# Designing a minibinder for a bacterial four helix bundle protein

The target is a four helix bundle protein from bacteria.

Target sequence: MTTRRFEELRVYQLSEKLADDIWKIVSEWDYMAKDTVGKQLVRAVDSVGANIAEGTGRGSYQDNRRFVRIARGSLYEVRHWLRRAYNRGLLTEDHILSTKLLLQELAPKLNAYLRSIGAQKTMTDDK

Starting binder: SLAEELEAAVPFYDGLIDDLEDLIVRTKRKGSSKGNRKTVAAAFAATKAFHDINDALSQAILDL

Co-folded model of the target and the binder:
């Protein structure tokens, strides 16, 4: 079985960058925004990386895929809370641009990673 | 909302993908008859289509 550490996965590295960027953004907010939108946004974005990491520690491809699907759902929740933050005037133009670029790279890579889990079992050898 | 509807569709296609991958594994266990190879090829093609749908759904969700 693979011994690849989850810290080496591109999807995990992107999730860490996004989470750290969101932490810096939320740290600028007043208490009410931190305690409402900020709490939800930080929880959702931290869940992306946490579920990727959890999946690599599972004993089956099916369990790994289940956690990666949860991570994908958390990524959709991050977009939801970023939109709420935007509508409430909590994001600068630079915040919007940097988080959008990370989401645009992470989402397709997360789906590609999900497809790669256990791919040898379903690959056709007919060429 | 539209975002919620699109997000709900993703697990539906995940389930179809899982069912097709199970069909591929079971059919390969039966042997490599012409009929079994045809079933595997069709299931593989459908799986790729559903992955493409989920990629498109993910992009649409993030663009809302």
């Amino acid at each position: 079985m693979t011994t690849r550490r989850f810290e080496e996965l591109r999807v995990y590295q992107l999730s860490e960058k996004l989470a750290d960027d969101i932490w810096k953004i939320v740290s600028e907010w007043d208490y009410m925004a931190k305690d409402t939108v900020g709490k939800q946004l930080v929880r959702a974005v931290d869940s992306v990386g946490a579920n990727i990491a959890e999946g690599t520690g599972r004993g089956s491809y099916q369990d790994n895929r289940r956690f990666v699907r949860i991570a994908r759902g958390s990524l959709y929740e991050v977009r939801h809370w970023l939109r709420r933050a935007y509508n409430r005037g909590l994001l600068t133009e630079d915040h919007i641009l940097s988080t959008k670029l990370l989401l645009q790279e992470l989402a397709p890579k997360l789906n590609a990673y999900l497809r790669s889990i256990g791919a040898q079992k379903t690959m056709t050898d007919d060429k | 909302s539209l975002a919620e509807e699109l997000e709900a569709a993703v697990p539906f296609y995940d389930g179809l993908i899982d069912d097709l991958e199970d069909l591929i594994v079971r059919t390969k266990r039966k042997g490599s008859s012409k009929g079994n190879r045809k079933t595997v090829a069709a299931a593989f093609a459908a799986t790729k289509a559903f992955h493409d749908i989920n990629d498109a759904l993910s992009q649409a969700i993030l663009d809302l």

Every complex described here is a model, and every binding outcome is predicted from it rather than measured.

## Helix 2 and the target's tail

The first design makes the replacements Phe44Arg/Lys48Asn in binder helix 2. Phe44 only grazes target Thr122, and Lys48 has no steady partner. The pair is predicted to leave the binder holding the target more tightly. Arg44 hydrogen-bonds to the target's Thr122 backbone, lies against Met123 and forms a salt bridge with Asp126, while Asn48 hydrogen-bonds to target Arg115. Either residue's new contacts could explain the gain. This design becomes the parent, the sequence on which further replacements are made.

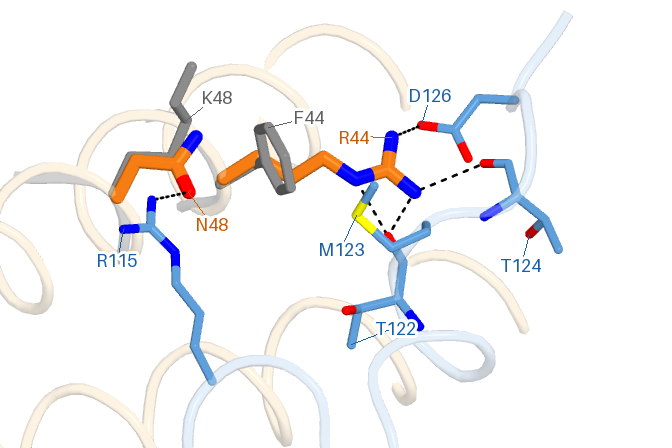
Phe44Arg/Lys48Asn beside target Arg115, Thr122, Met123 and Asp126, with old side chains gray, new ones orange and target residues blue. Each close-up shows one of several predicted models, with close polar atoms joined by dashes; only those that persist from model to model count as bonds in the text.

Asp52Glu/Ser58Gln lengthens two helix 2 side chains. Asp52 pairs with target Arg115, and Ser58 hydrogen-bonds to target Tyr76 and Asn111. With these replacements, the complex is predicted to form far less readily. No reliable pose emerges; the longer side chains may overshoot their partners.

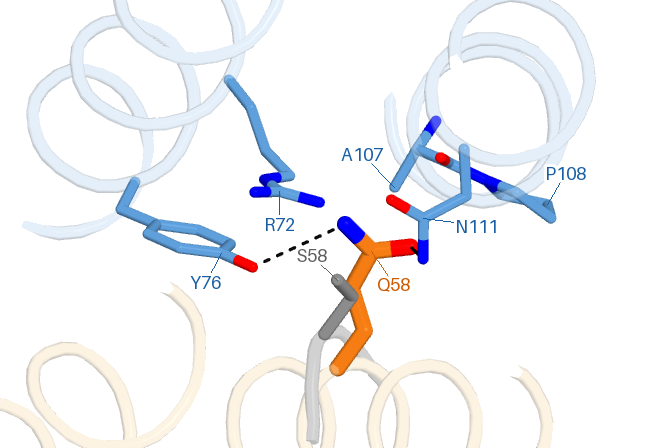
Ser58Gln near target Tyr76 and Asn111.

## Contacts along both helices

Glu7Arg/His51Asp/Leu62Met alters residues that rest on the target at Tyr76, at Arg115 and around Ala107, respectively. Predicted binding trails the parent's by a wide margin. The binder cannot be placed with confidence, so the cause is unclear, though Arg7 may be unwelcome on this arginine-rich surface.

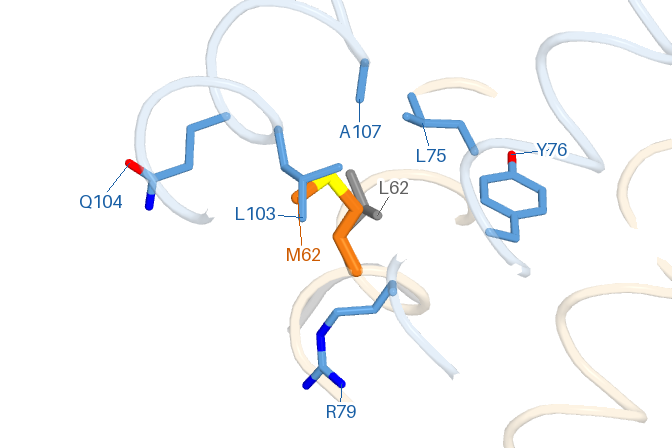
Leu62Met, overlaid on the parent's pose, near target Arg79, Leu103 and Ala107.

Lys28His/Ile61Thr replaces a helix 1 lysine that hydrogen-bonds to the target's Thr124 backbone and a helix 2 isoleucine lying against target Tyr76. This is predicted to leave binding much weaker. The pose is uncertain, but histidine has less reach than lysine, and threonine offers an aromatic ring less nonpolar surface.

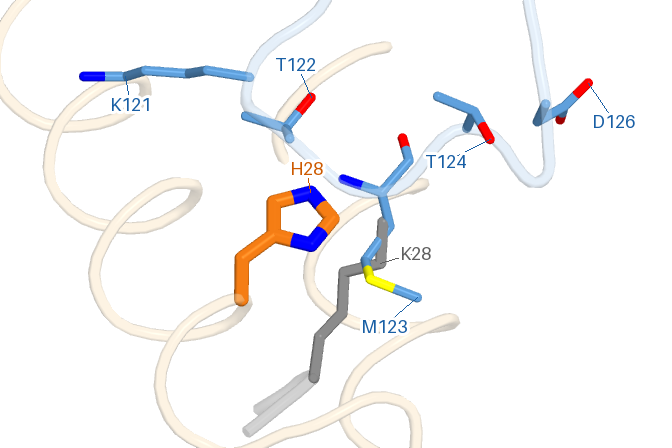
Lys28His beside target Lys121 through Thr124.

Arg44Thr/Asp52Phe exchanges the binder's salt-bridge partners for target Asp126 and Arg115. The complex is expected to form much less readily. There is no dependable model of it, but neither new residue carries a charge, so the lost ion pairs are a plausible cause.

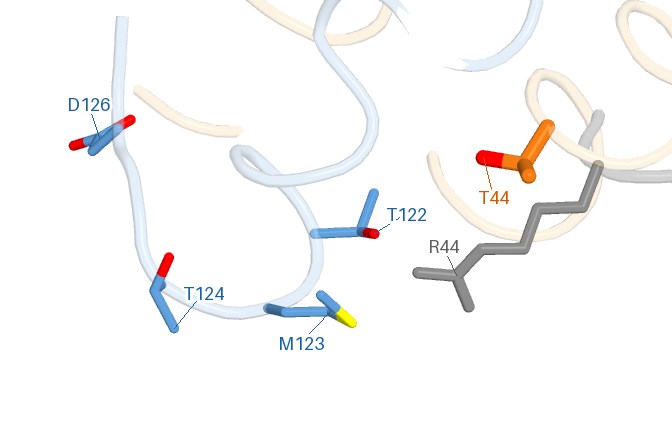
Arg44Thr near target Thr122, Met123 and Asp126.

Val10Asp/Asn54Tyr changes one lightly engaged residue in each helix: Val10 brushes target Arg72 and Tyr76, and Asn54 brushes target Arg72 and Asn111. Computed binding falls far behind the parent's. Without a trustworthy pose, contacts cannot explain this, though added charge or bulk may fit poorly here.

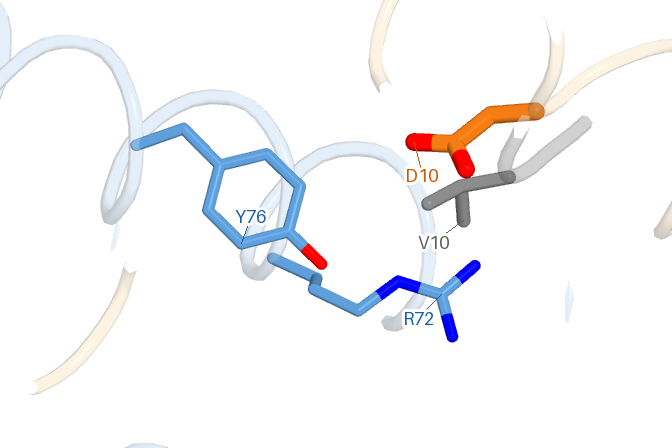
Val10Asp, overlaid on the parent's pose, near target Arg72 and Tyr76.

Ser33Gly/Arg44Phe/Ser58Asp alters a loop serine with no steady contact, the arginine holding the target's tail, and the serine bonded to target Tyr76 and Asn111. The binder is expected to hold on far less tightly. Its placement is unresolved, but phenylalanine cannot supply arginine's polar contacts, which may account for part of the loss.

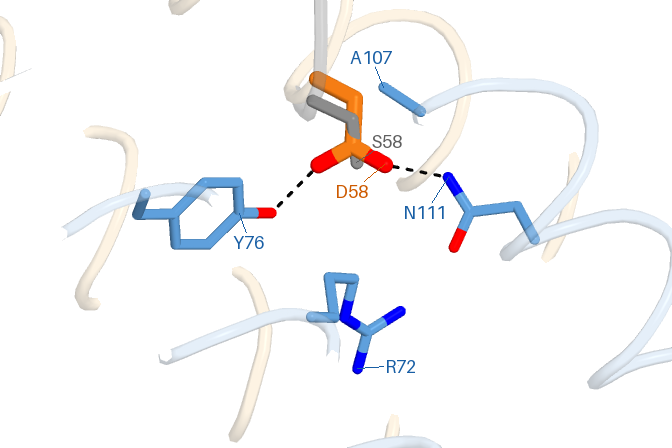
Ser58Asp among target Arg72, Tyr76 and Asn111.

## Helix 1 and the target's arginines

In Asp18Leu/Lys28Arg, the old aspartate forms a salt bridge with target Arg69, and the old lysine reaches the target's Thr124 backbone. The complex is predicted to form far less readily, and no clear pose results. Leucine cannot pair with arginine, a likely cost, although the effect of Arg28 cannot be separated out.

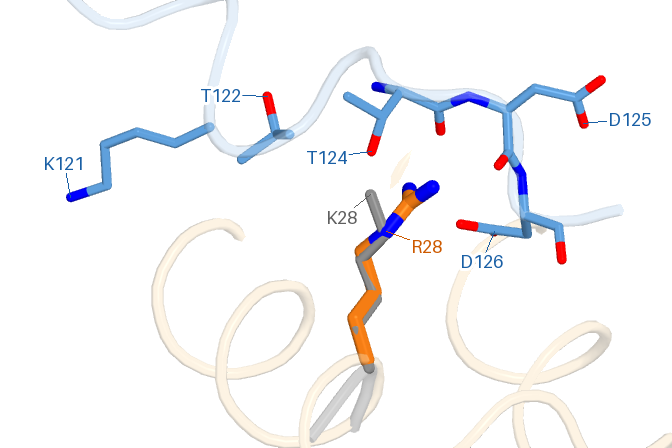
Lys28Arg, overlaid on the parent's pose, near target Lys121, Thr124 and Asp126.

Glu21Ala/Thr47Ile replaces a helix 1 glutamate that pairs with target Arg65 and touches Thr122, along with a helix 2 threonine lacking a steady partner. Predicted binding surpasses the parent's. Ala21 only skims target Thr122, but Ile47 settles against target Met123, and binder Arg44 gains a salt bridge to target Asp125. These contacts plausibly outweigh the lost ion pair. This design is the new parent.

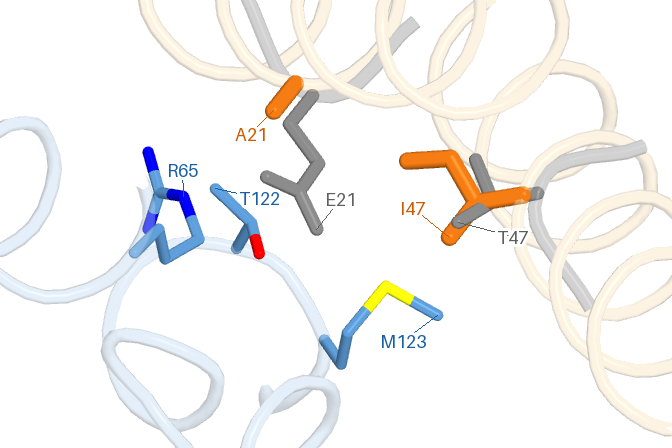
Glu21Ala/Thr47Ile with target Arg65, Thr122 and Met123.

Asp14Asn/Leu62Glu changes a helix 1 aspartate bridging target Arg69 and Arg72, and the leucine resting on target Arg79 and Ala107. Binding is predicted to be much looser. No convincing pose is found; neutralizing a double salt bridge and putting charge into a packing site could both hurt.

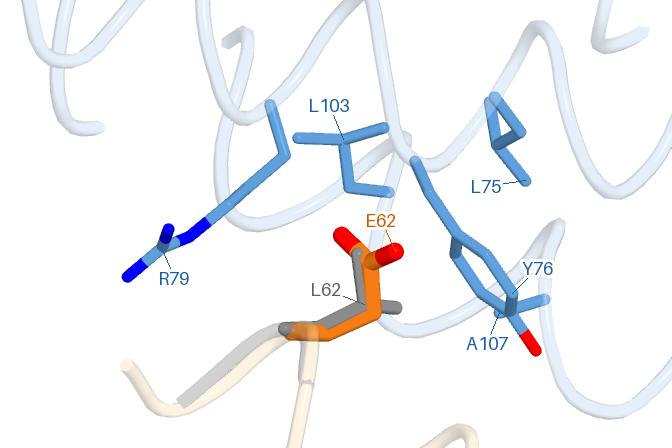
Leu62Glu, overlaid on the parent's pose, near target Arg79, Leu103 and Ala107.

## Around target Arg115 and Met123

Asn48Ser/Ser58Asp replaces the binder's hydrogen-bond partners for target Arg115 and for target Tyr76 and Asn111. The complex is expected to form much less readily. Ser48 loses the hydrogen bond and merely brushes target Arg115 and Met123, whereas Asp58 keeps serine's contacts. Ser48 may be too short, though partly burying a charge at 58 could also be costly.

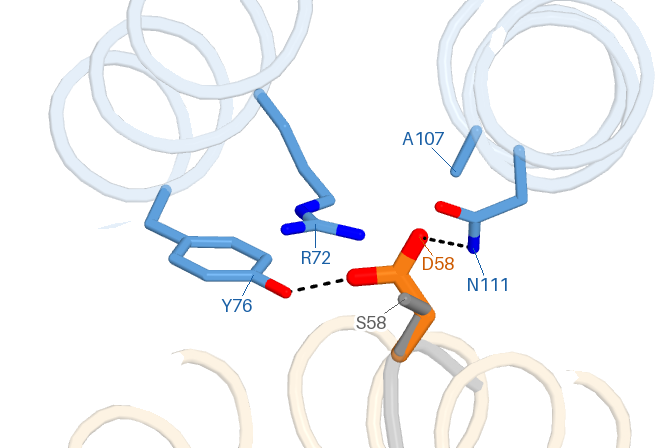
Ser58Asp beside target Tyr76, Ala107 and Asn111.

Val10Ile/Arg44Gln/Leu62Met alters the valine near target Arg72 and Tyr76, the arginine gripping target Thr122 through Asp125, and the leucine on target Arg79 and Ala107. Modelled binding lags far behind the parent's. Ile10 and Met62 add packing against target Tyr76, and binder Asp55 pairs with target Arg115, but Gln44 makes no lasting contact. Binder Ile24, Ile47 and Asn48 also lose their contacts with target Thr122, Met123 and Arg115, suggesting that Arg44 holds the tail in place for its neighbours.

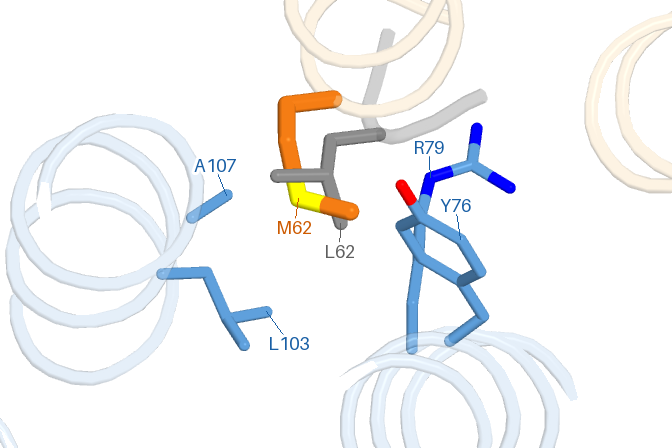
Leu62Met among target Tyr76, Arg79, Leu103 and Ala107.

In Glu7Gln/Asn48Trp, the old glutamate lies on target Tyr76 and the old asparagine bonds to target Arg115. The pair is expected to weaken binding greatly. Gln7 keeps its packing, and binder Asp55 gains a salt bridge to Arg115. Trp48 leans on target Arg115 and Met123 without the hydrogen bond, for which bulk seems a poor substitute.

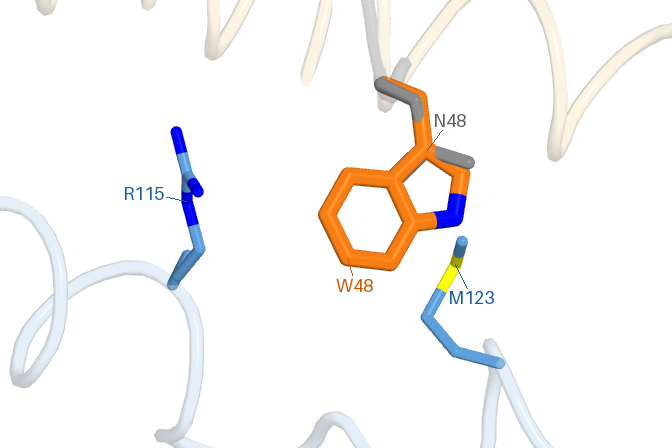
Asn48Trp with target Arg115 and Met123.

Ala21Glu/Arg44Gln restores glutamate where alanine skims target Thr122, and replaces the arginine bound to the target's tail. The complex is predicted to form far less readily. Glu21 regains its salt bridge with target Arg65, but Gln44 has no steady partner, and binder Ile24, Ile47 and Asn48 again lose their contacts. The same losses in both Gln44 designs point to position 44, though neither isolates it.

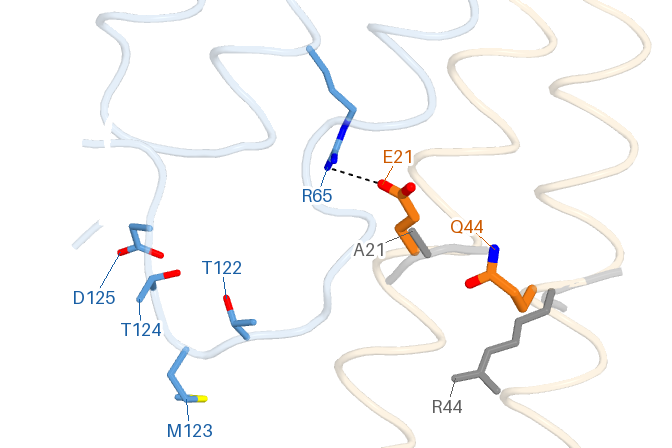
Ala21Glu/Arg44Gln with target Arg65 and Thr122 through Asp125.

## Packing near target Tyr76 and the tail

Glu7Phe/Val10Ala changes neighbours in helix 1: Glu7 rests on target Tyr76, and Val10 grazes that ring and target Arg72. Predicted binding falls far short of the parent's. With no settled pose, the contacts offer no explanation.

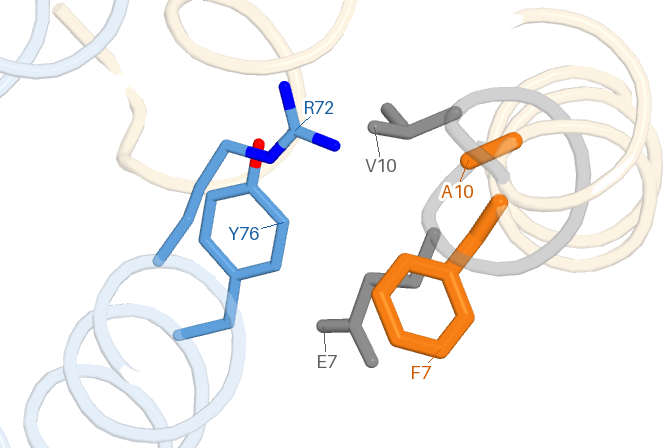
Glu7Phe/Val10Ala near target Arg72 and Tyr76.

Glu7Thr/Pro11Glu/Ser32Pro replaces the same glutamate on target Tyr76, plus a helix 1 proline and a loop serine, neither in steady contact. The binder is now predicted to hold the target more tightly. Thr7 scarcely reaches Tyr76, and the other two still have no partners, so contacts do not explain the gain. Removing proline from a helix and adding one to a loop may steady the binder's fold. All three replacements pass into the new parent.

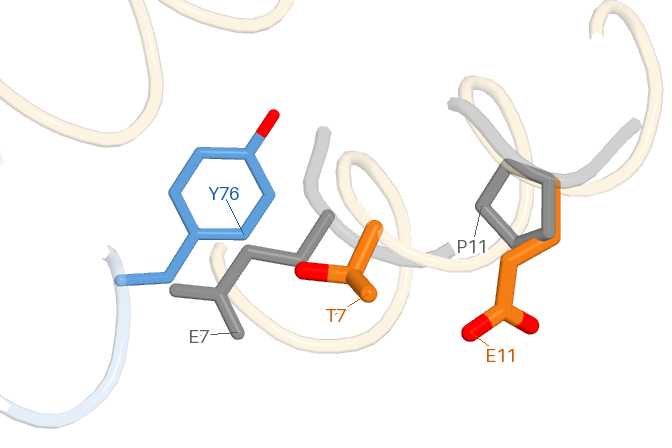
Glu7Thr/Pro11Glu with target Tyr76.

Glu11Pro/Ile47Val returns proline to a position without target contacts and trims the isoleucine on target Met123. The complex is expected to form less readily. Val47 still lies against Met123, and Pro11 has no steady partner. A smaller nonpolar surface, a disturbed helix or both may be responsible.

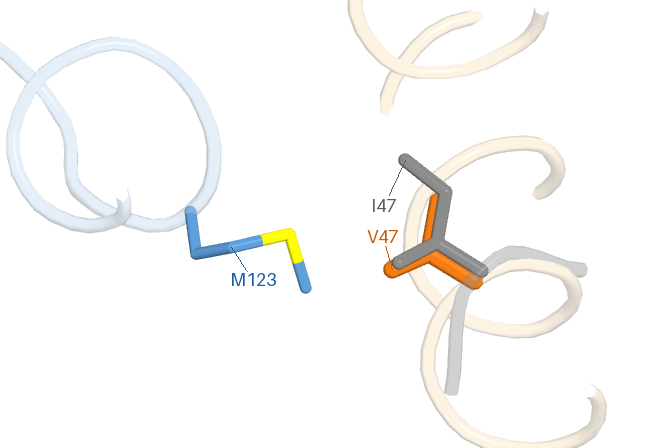
Ile47Val against target Met123.

Asn48Gly/Leu62Val shrinks the asparagine bonded to target Arg115 and the leucine lying on target Arg79 and Ala107. Computed binding is far below the parent's. Gly48 loses the hydrogen bond. Val62 touches target Tyr76 and Ala107 and keeps a backbone hydrogen bond to Arg79, but no longer packs against it. Both new residues also favor helices less, which may add to the cost.

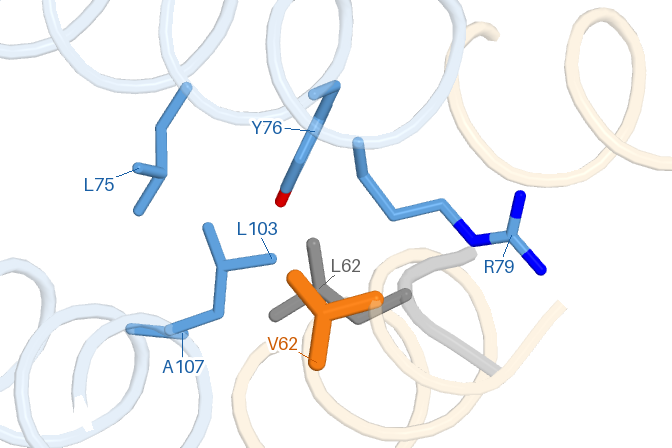
Leu62Val among target Tyr76, Arg79 and Ala107.

## The whole interface

The best design carries Glu7Thr/Pro11Glu/Glu21Ala/Ser32Pro/Phe44Arg/Thr47Ile/Lys48Asn. Its interface is modelled with confidence, and it is predicted to bind far better than the starting binder.

Final binder: SLAEELTAAVEFYDGLIDDLADLIVRTKRKGPSKGNRKTVAAARAAINAFHDINDALSQAILDL

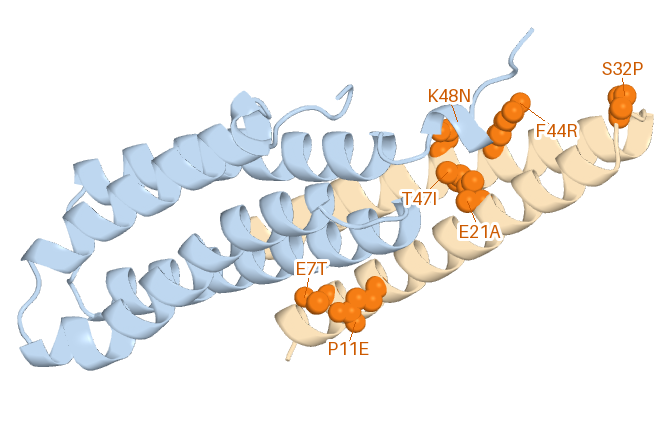
The final complex, with the target pale blue, the binder pale orange and side chains that differ from the start as orange spheres.

The predictions favor a binder that meets the target's arginines with acids: Asp14 and Asp18 facing target Arg65, Arg69 and Arg72, and Asp52 facing target Arg115. Toward the target's tail, they favor arginine at binder position 44 to bond with the backbone and Asp125, isoleucine at 47 against Met123, and asparagine at 48 to hydrogen-bond with Arg115. Binder Lys28 adds another bond to the target's backbone. Around target Tyr76 and Ala107, they favor a small, polar Ser58 beside nonpolar Ile61 and Leu62.

Because replacements always come in groups, each preference is an inference. Taken together, the predictions argue against removing Arg44, giving up the hydrogen bond at 48, neutralizing the acids at 14, 18 or 52, adding charge at 58 or 62, and putting proline back into helix 1.